# Mutating an antibody Fv against a bacterial GAF domain-containing protein

The target, a bacterial GAF domain-containing protein: MNSDAILNDHMIAEATLTAHLLDVALKAGYTTDQINDLLCEIANKTAISEFWISDETGQVVYTNIPDIEFSFGTDPSGTEQAAAFAKLLTEDASVVVQPFMNRTYDHQSFKYVAVRGVDQARVVQVGISANNM

The starting Fv: VH: QVQLVQSGAEVKKPGSSVKVSCKASGGKFSNLNINWVRQAPGQGLEWMGGIILAYDITNYAQKFQGRVTITADKSTSTAYMELSSLRSEDTAVYYCARAIRRSQDFAILIAVWGQGTTVTVSS VL: QSVLTQPPSASGTPGQRVTISCSGSSSNIGRYDVNWYQQLPGTAPKLLIYDNNKRPSGVPDRFSGSKSGTSASLAISGLQSEDEADYYCAAWDDSLGTVVFGGGIKLTVL

Predicted starting complex, target first:
Amino acid sequence: MNSDAILNDHMIAEATLTAHLLDVALKAGYTTDQINDLLCEIANKTAISEFWISDETGQVVYTNIPDIEFSFGTDPSGTEQAAAFAKLLTEDASVVVQPFMNRTYDHQSFKYVAVRGVDQARVVQVGISANNM
Amino acid sequence: QVQLVQSGAEVKKPGSSVKVSCKASGGKFSNLNINWVRQAPGQGLEWMGGIILAYDITNYAQKFQGRVTITADKSTSTAYMELSSLRSEDTAVYYCARAIRRSQDFAILIAVWGQGTTVTVSS
Amino acid sequence: QSVLTQPPSASGTPGQRVTISCSGSSSNIGRYDVNWYQQLPGTAPKLLIYDNNKRPSGVPDRFSGSKSGTSASLAISGLQSEDEADYYCAAWDDSLGTVVFGGGIKLTVL
């Protein structure tokens, strides 16, 4: 198994654990702020740099990233980098994996992997910086 | 609601440096993405660069690379832009602004502007 | 040369509808949402329209925006004298890695 396949498998596990963590937290009555604080704590302690969790419309509702207004949308055929993740909302896809790609603003290389939410239709995505490897 | 208040007007000689401050209030400073935009007299808006406080990362427009330095002091909730080797064409109003991240490849929206700081470069 | 192209000026009379255009490319408007800024004389720019067609709190509903392909439009209905200002379109450009602005359009209310 090559290193890309191993990393994909681990990131799929991380996103899947995140989906189940969210489900448990919501059942326990956690607020949005409490969930975002938990995501921040995990990001500070692990190689996971970014969490992006949407509602059923693709609008991001839970994240450790401040000052963000972002939606995955519902059209996976769109031309934006993140559009393919909408497959988790509108198609029979259970996982979406992207390779490391350079971000245009800060020139950081990031890899994103997402799974479907377990409590409702969601994109549940983790992002890892190449610098954390 | 984030508000941005900038330092006062400055008159500078060519070859010197200027450091403009931008104090933020009404939010958590360490969460902000602070950008700098300038406007020469009678001209349009020109993006200079920014600092992402959550990552402690700066990014500069190519035109200003090597002359501009953007920093922040989290203890005073203040961002700074320093422009060195000033020329007469650097005469402008300098704005700080709060930016909002709009995509994962890091597109941004400039949402809230400071009042501006006039910098005049003359002999 | 501005990456986003706007006409340098426009004019209208009170009550009129005016439309202000902004033309870009596939690396900016064709891929990213367009934002509009109003700059009254002697003041800082103010966010007027974001995400192509959304208004921040406090912006009157006579301001509206739209986007088609690589072009965007700002429309002002019921033109008023206080609408006399400079108007800038803006978008992210992924080839340059920056926010790009139009050259600005001076709107005169006659």

Binder residues carry H: or L: for the heavy or light chain, and target residues have no prefix. Numbering runs sequentially along each chain rather than by an antibody scheme.

The site combines strand residues, including E50, W52, Y112 and Q125, with loops around I65 to F72, Q81, and T104 to D106. At the start, CDR-H3 runs alongside D67 to E69 and reaches over the strands, while CDR-H2 and CDR-L3 meet the Y105 loop. All structures and effects here are computed, and none has been confirmed by experiment. Each mutant is made from, and compared with, the best design so far, called the template.

## H:I52->L

H:I52, in CDR-H2, rests against Y105. Putting leucine here should make binding much weaker. The mutant has no reliably placed complex, so there are no new contacts to read. Possibly the fit against the tyrosine depends on isoleucine's branching close to the backbone.

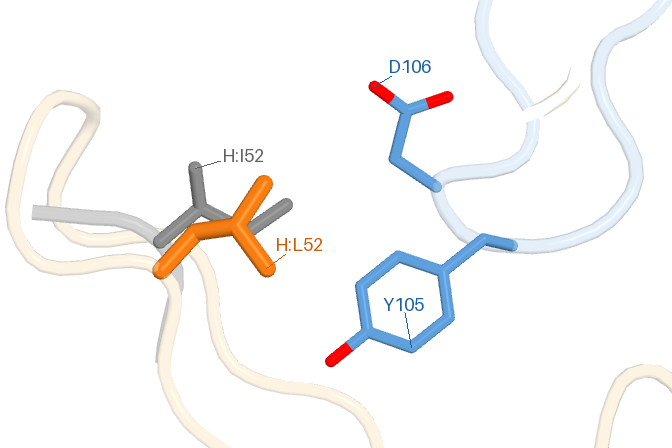
H:I52->L, with the old side chain in gray, the new one in orange, and target residues Y105 and D106 in blue. Each close-up shows one of several predicted models, with close polar atoms joined by dashes; some don't hold up in repeat predictions, and the text doesn't count them.

## H:Q104->P

H:Q104, in CDR-H3, sits among W52, F70 and Y112 and hydrogen-bonds to Q81 and Q125. Swapped into the template, proline is predicted to impair binding severely. Again the binding geometry is uncertain. Proline lacks the side-chain amide and restricts the backbone, and either could be responsible.

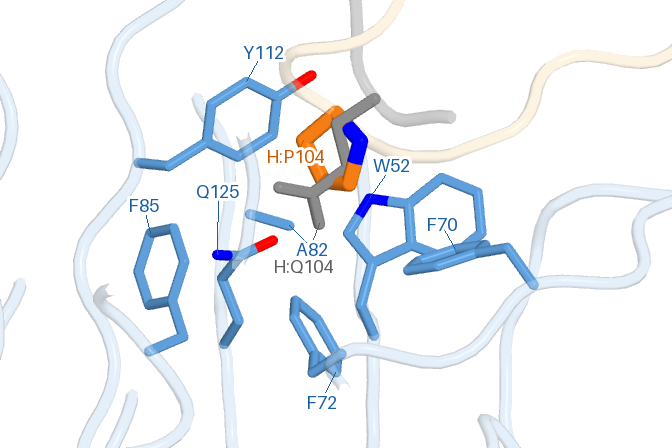
H:Q104->P with target residues including W52, F70, Y112 and Q125.

## H:F106->G

H:F106, in CDR-H3, leans on Y105. Glycine seems to enhance predicted affinity, and this mutant becomes the template. H:G106 only grazes T104 and Y105. H:W47 and H:N59 stop packing against Y105, but H:R101 now reaches it and H:D105 meets Q81. Removing the ring may let the loop settle more comfortably onto the target.

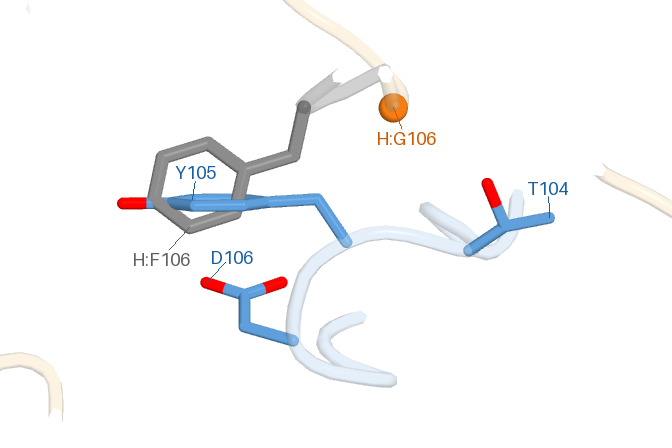
H:F106->G beside target residues T104, Y105 and D106.

## H:N59->V

H:N59, in CDR-H2, hydrogen-bonds to the backbone of Y105. The valine mutant is computed to be affinity-lowering. Valine touches D106 but cannot make that bond, and H:Q104 also loses its bond to Q81. A nonpolar contact is probably poor compensation for these polar ones.

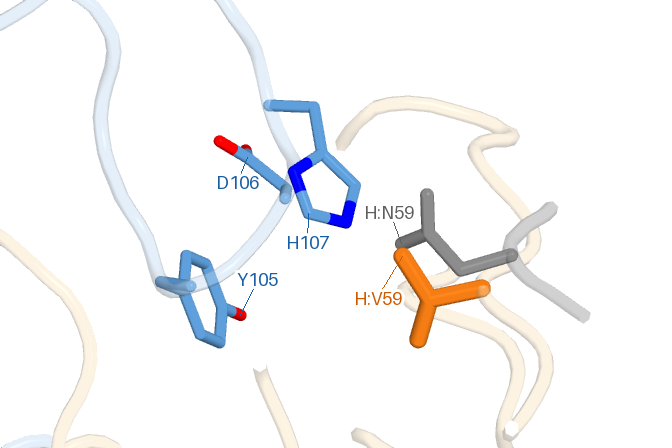
H:N59->V near target residues Y105, D106 and H107.

## H:R102->K

In the template, H:R102 of CDR-H3 lies against E69 and forms a salt bridge with it. Swapping in lysine is expected to make the Fv a much stronger binder, and the mutation is kept. The salt bridge survives, and L:D51 now sits near the like-charged E69. Lysine's smaller charged group may fit better, but the contacts do not explain so large a gain.

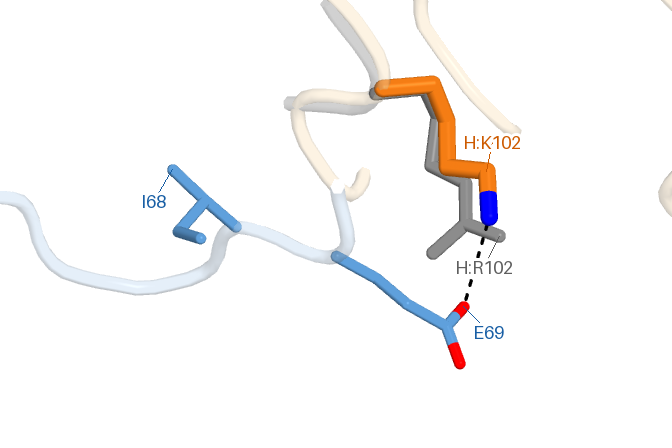
H:R102->K alongside target residues I68 and E69.

## L:D94->T

L:D94, in CDR-L3, hydrogen-bonds to T104 in the template. With threonine, the prediction is improved binding, so this mutation is carried forward too. L:T94 gives up the bond and merely brushes T104. Shedding a charge may lower the cost of displacing water, though no new contact accounts for the result.

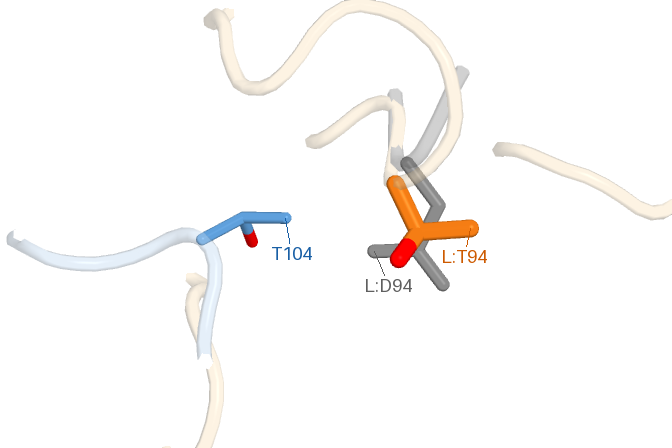
L:D94->T next to target residue T104.

## H:R101->K

H:R101, in CDR-H3, forms a salt bridge with E50 and lies against W52, I68 and Y105, near the like-charged R103. Its backbone pairs with those of D67 and E69. Introducing lysine should weaken binding greatly.

The backbone pairing and the W52 and I68 contacts persist, but the salt bridge and Y105 contact go, as does a hydrogen bond from H:Y55 to E50. Positive charge alone appears insufficient; engaging E50 probably takes arginine's reach and broad guanidinium group.

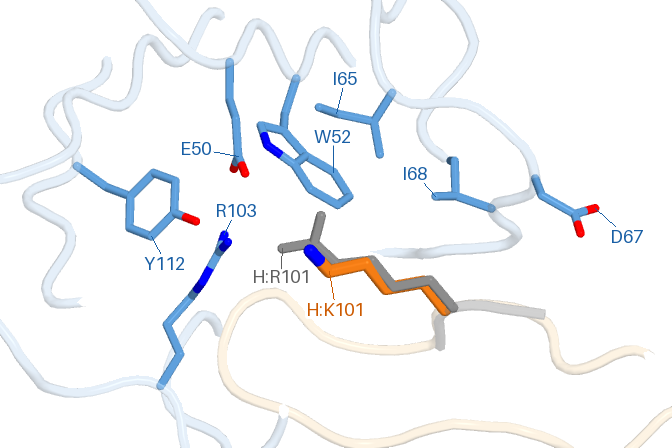
H:R101->K among target residues including E50, W52, I68 and R103.

## H:R101->L

Leucine replaces the same arginine, with its bridge to E50 and its packing against W52, I68 and Y105. This change sharply impairs modelled binding. Leucine makes only glancing contact with Y105, and even the backbone pairing disappears. A short, branched hydrocarbon seems ill suited to a site with a carboxylate to satisfy.

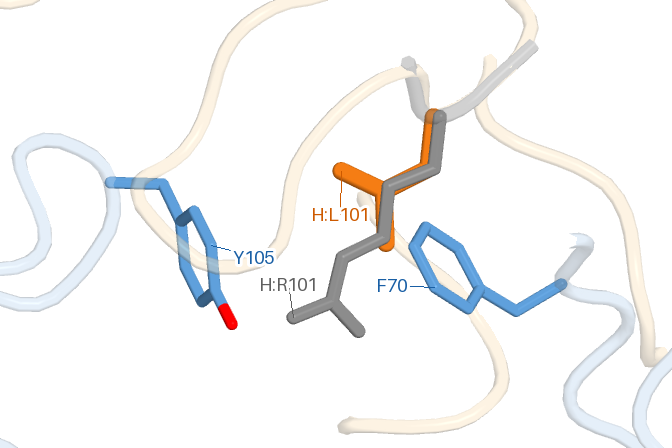
H:R101->L with target residues F70 and Y105, the old binder superposed on the new pose.

## H:N31->L

H:N31, in CDR-H1, touches P66. Leucine appears to diminish computed affinity. It still touches P66, but H:A54 no longer does. The bulkier side chain may disturb how the two heavy-chain loops share the proline.

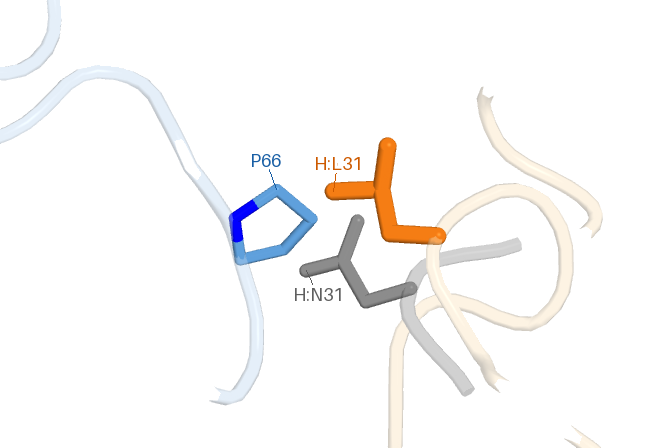
H:N31->L beside target residue P66.

## H:R101->F

Here an aromatic ring replaces the arginine that spans W52 and E50. The mutant is predicted to be strongly affinity-lowering. Phenylalanine keeps the backbone pairing and touches Y105, but loses E50, W52 and I68. The Fv shifts, picking up N44 and N64 while H:N31 and H:A54 leave P66. A flat side chain apparently cannot stand in for one that is also charged and donates hydrogen bonds.

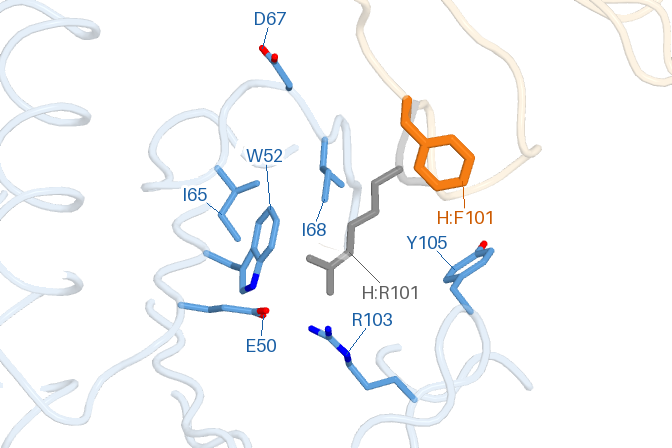
H:R101->F with target residues including E50, W52 and Y105.

## H:R101->Q

Glutamine puts a neutral amide in place of the arginine paired with E50. The swap is expected to leave a far weaker binder. The backbone bonds and I68 contact remain, but glutamine engages neither E50, W52 nor Y105. It is probably too short, besides lacking the charge.

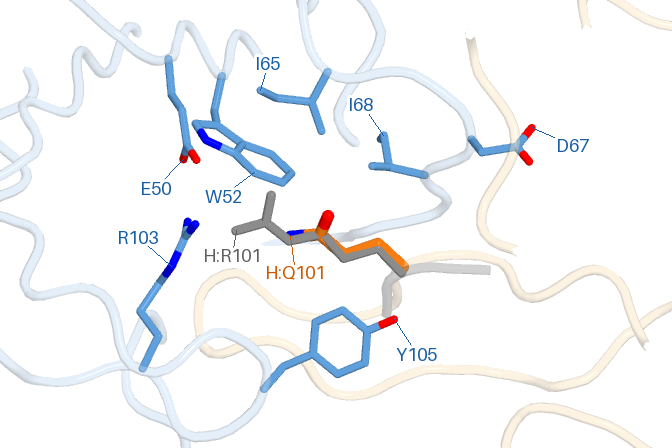
H:R101->Q with target residues including E50, W52 and I68.

## H:R101->S

Serine removes most of the side chain that meets E50, W52, I68 and Y105. The prediction is much weakened binding relative to the template. Only the backbone bonds to D67 and E69 remain at this position, which suggests that they cannot make up for the missing side chain.

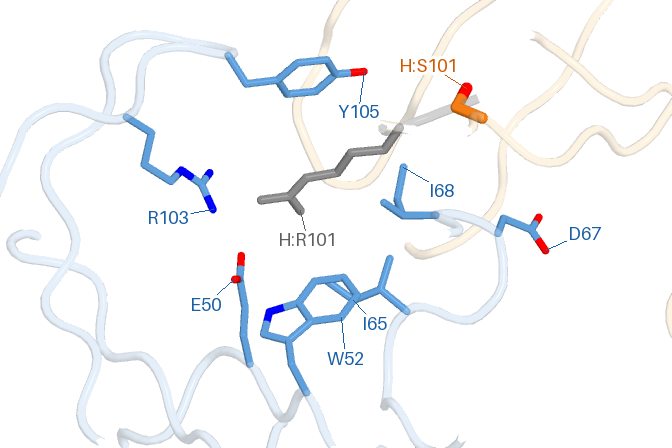
H:R101->S with target residues including E50, W52 and D67.

## H:Q104->D

Aspartate replaces the glutamine that nestles among W52, F70 and Y112 and bonds to Q81 and Q125. It should make binding much weaker. H:D104 holds no consistent contact with the target, and H:D105 loses a backbone hydrogen bond to T104. A shorter, charged group is probably costly to bury among aromatic rings. As with proline, the neutral amide is missing.

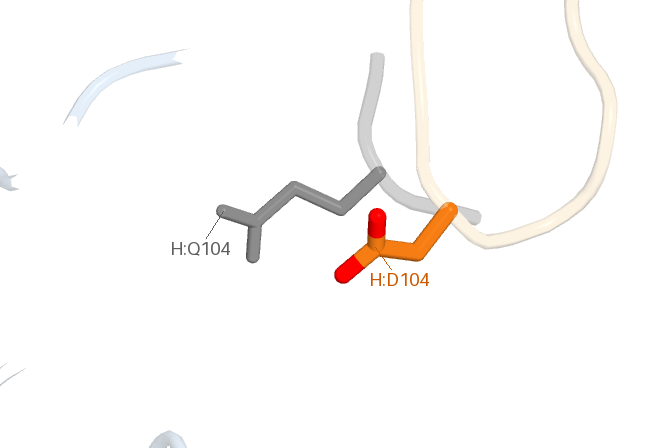
H:Q104->D, with the old binder superposed on the new pose and no target residue near enough to draw.

## H:S103->G

H:S103, in CDR-H3, only skims W52 and F70. Placed in the template, glycine is predicted to impair binding badly. It skims the same residues, while H:I100 gains contact with E69 and L:D51 is no longer close to that glutamate. These contacts do not explain the loss; perhaps glycine loosens the loop between H:R101 and H:Q104.

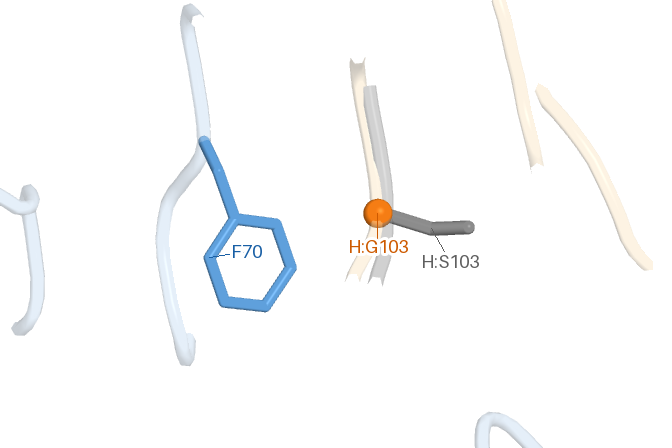
H:S103->G near target residue F70.

## The design with H:F106->G, H:R102->K and L:D94->T

The best design overall: VH: QVQLVQSGAEVKKPGSSVKVSCKASGGKFSNLNINWVRQAPGQGLEWMGGIILAYDITNYAQKFQGRVTITADKSTSTAYMELSSLRSEDTAVYYCARAIRKSQDGAILIAVWGQGTTVTVSS VL: QSVLTQPPSASGTPGQRVTISCSGSSSNIGRYDVNWYQQLPGTAPKLLIYDNNKRPSGVPDRFSGSKSGTSASLAISGLQSEDEADYYCAAWDTSLGTVVFGGGIKLTVL

With these three mutations it is predicted to bind far better than the starting Fv, and its interface is modelled with confidence.

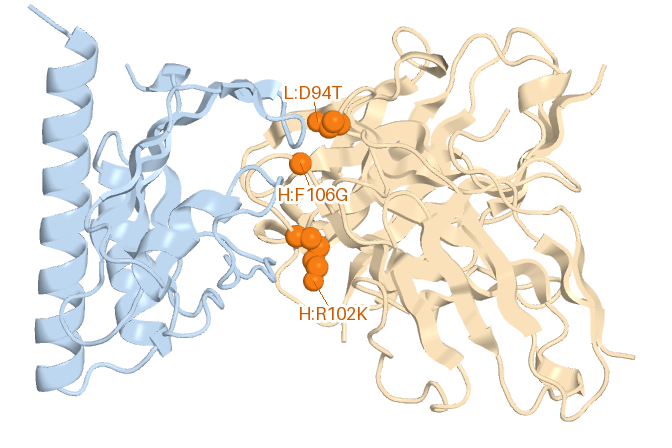
The whole final complex, with the target pale blue, the binder pale orange, and side chains that differ from the start as orange spheres.

## What this target wants

The predictions favor an interface carried by CDR-H3. H:101 needs arginine, bridging to E50 and lying against W52, I68 and Y105 while its backbone pairs with D67 and E69. H:104 needs glutamine, a neutral amide that fits among aromatics and bonds to Q81 and Q125. Around them, the preferences are lysine at H:102 facing E69, serine at H:103, and glycine over phenylalanine at H:106.

Along the Y105 loop, the predictions favor isoleucine at H:52, a hydrogen-bonding asparagine at H:59, and threonine over aspartate at L:94. They argue against replacing H:R101, even with lysine, and against proline or aspartate at H:104, glycine at H:103, valine at H:59, and leucine at H:31 or H:52.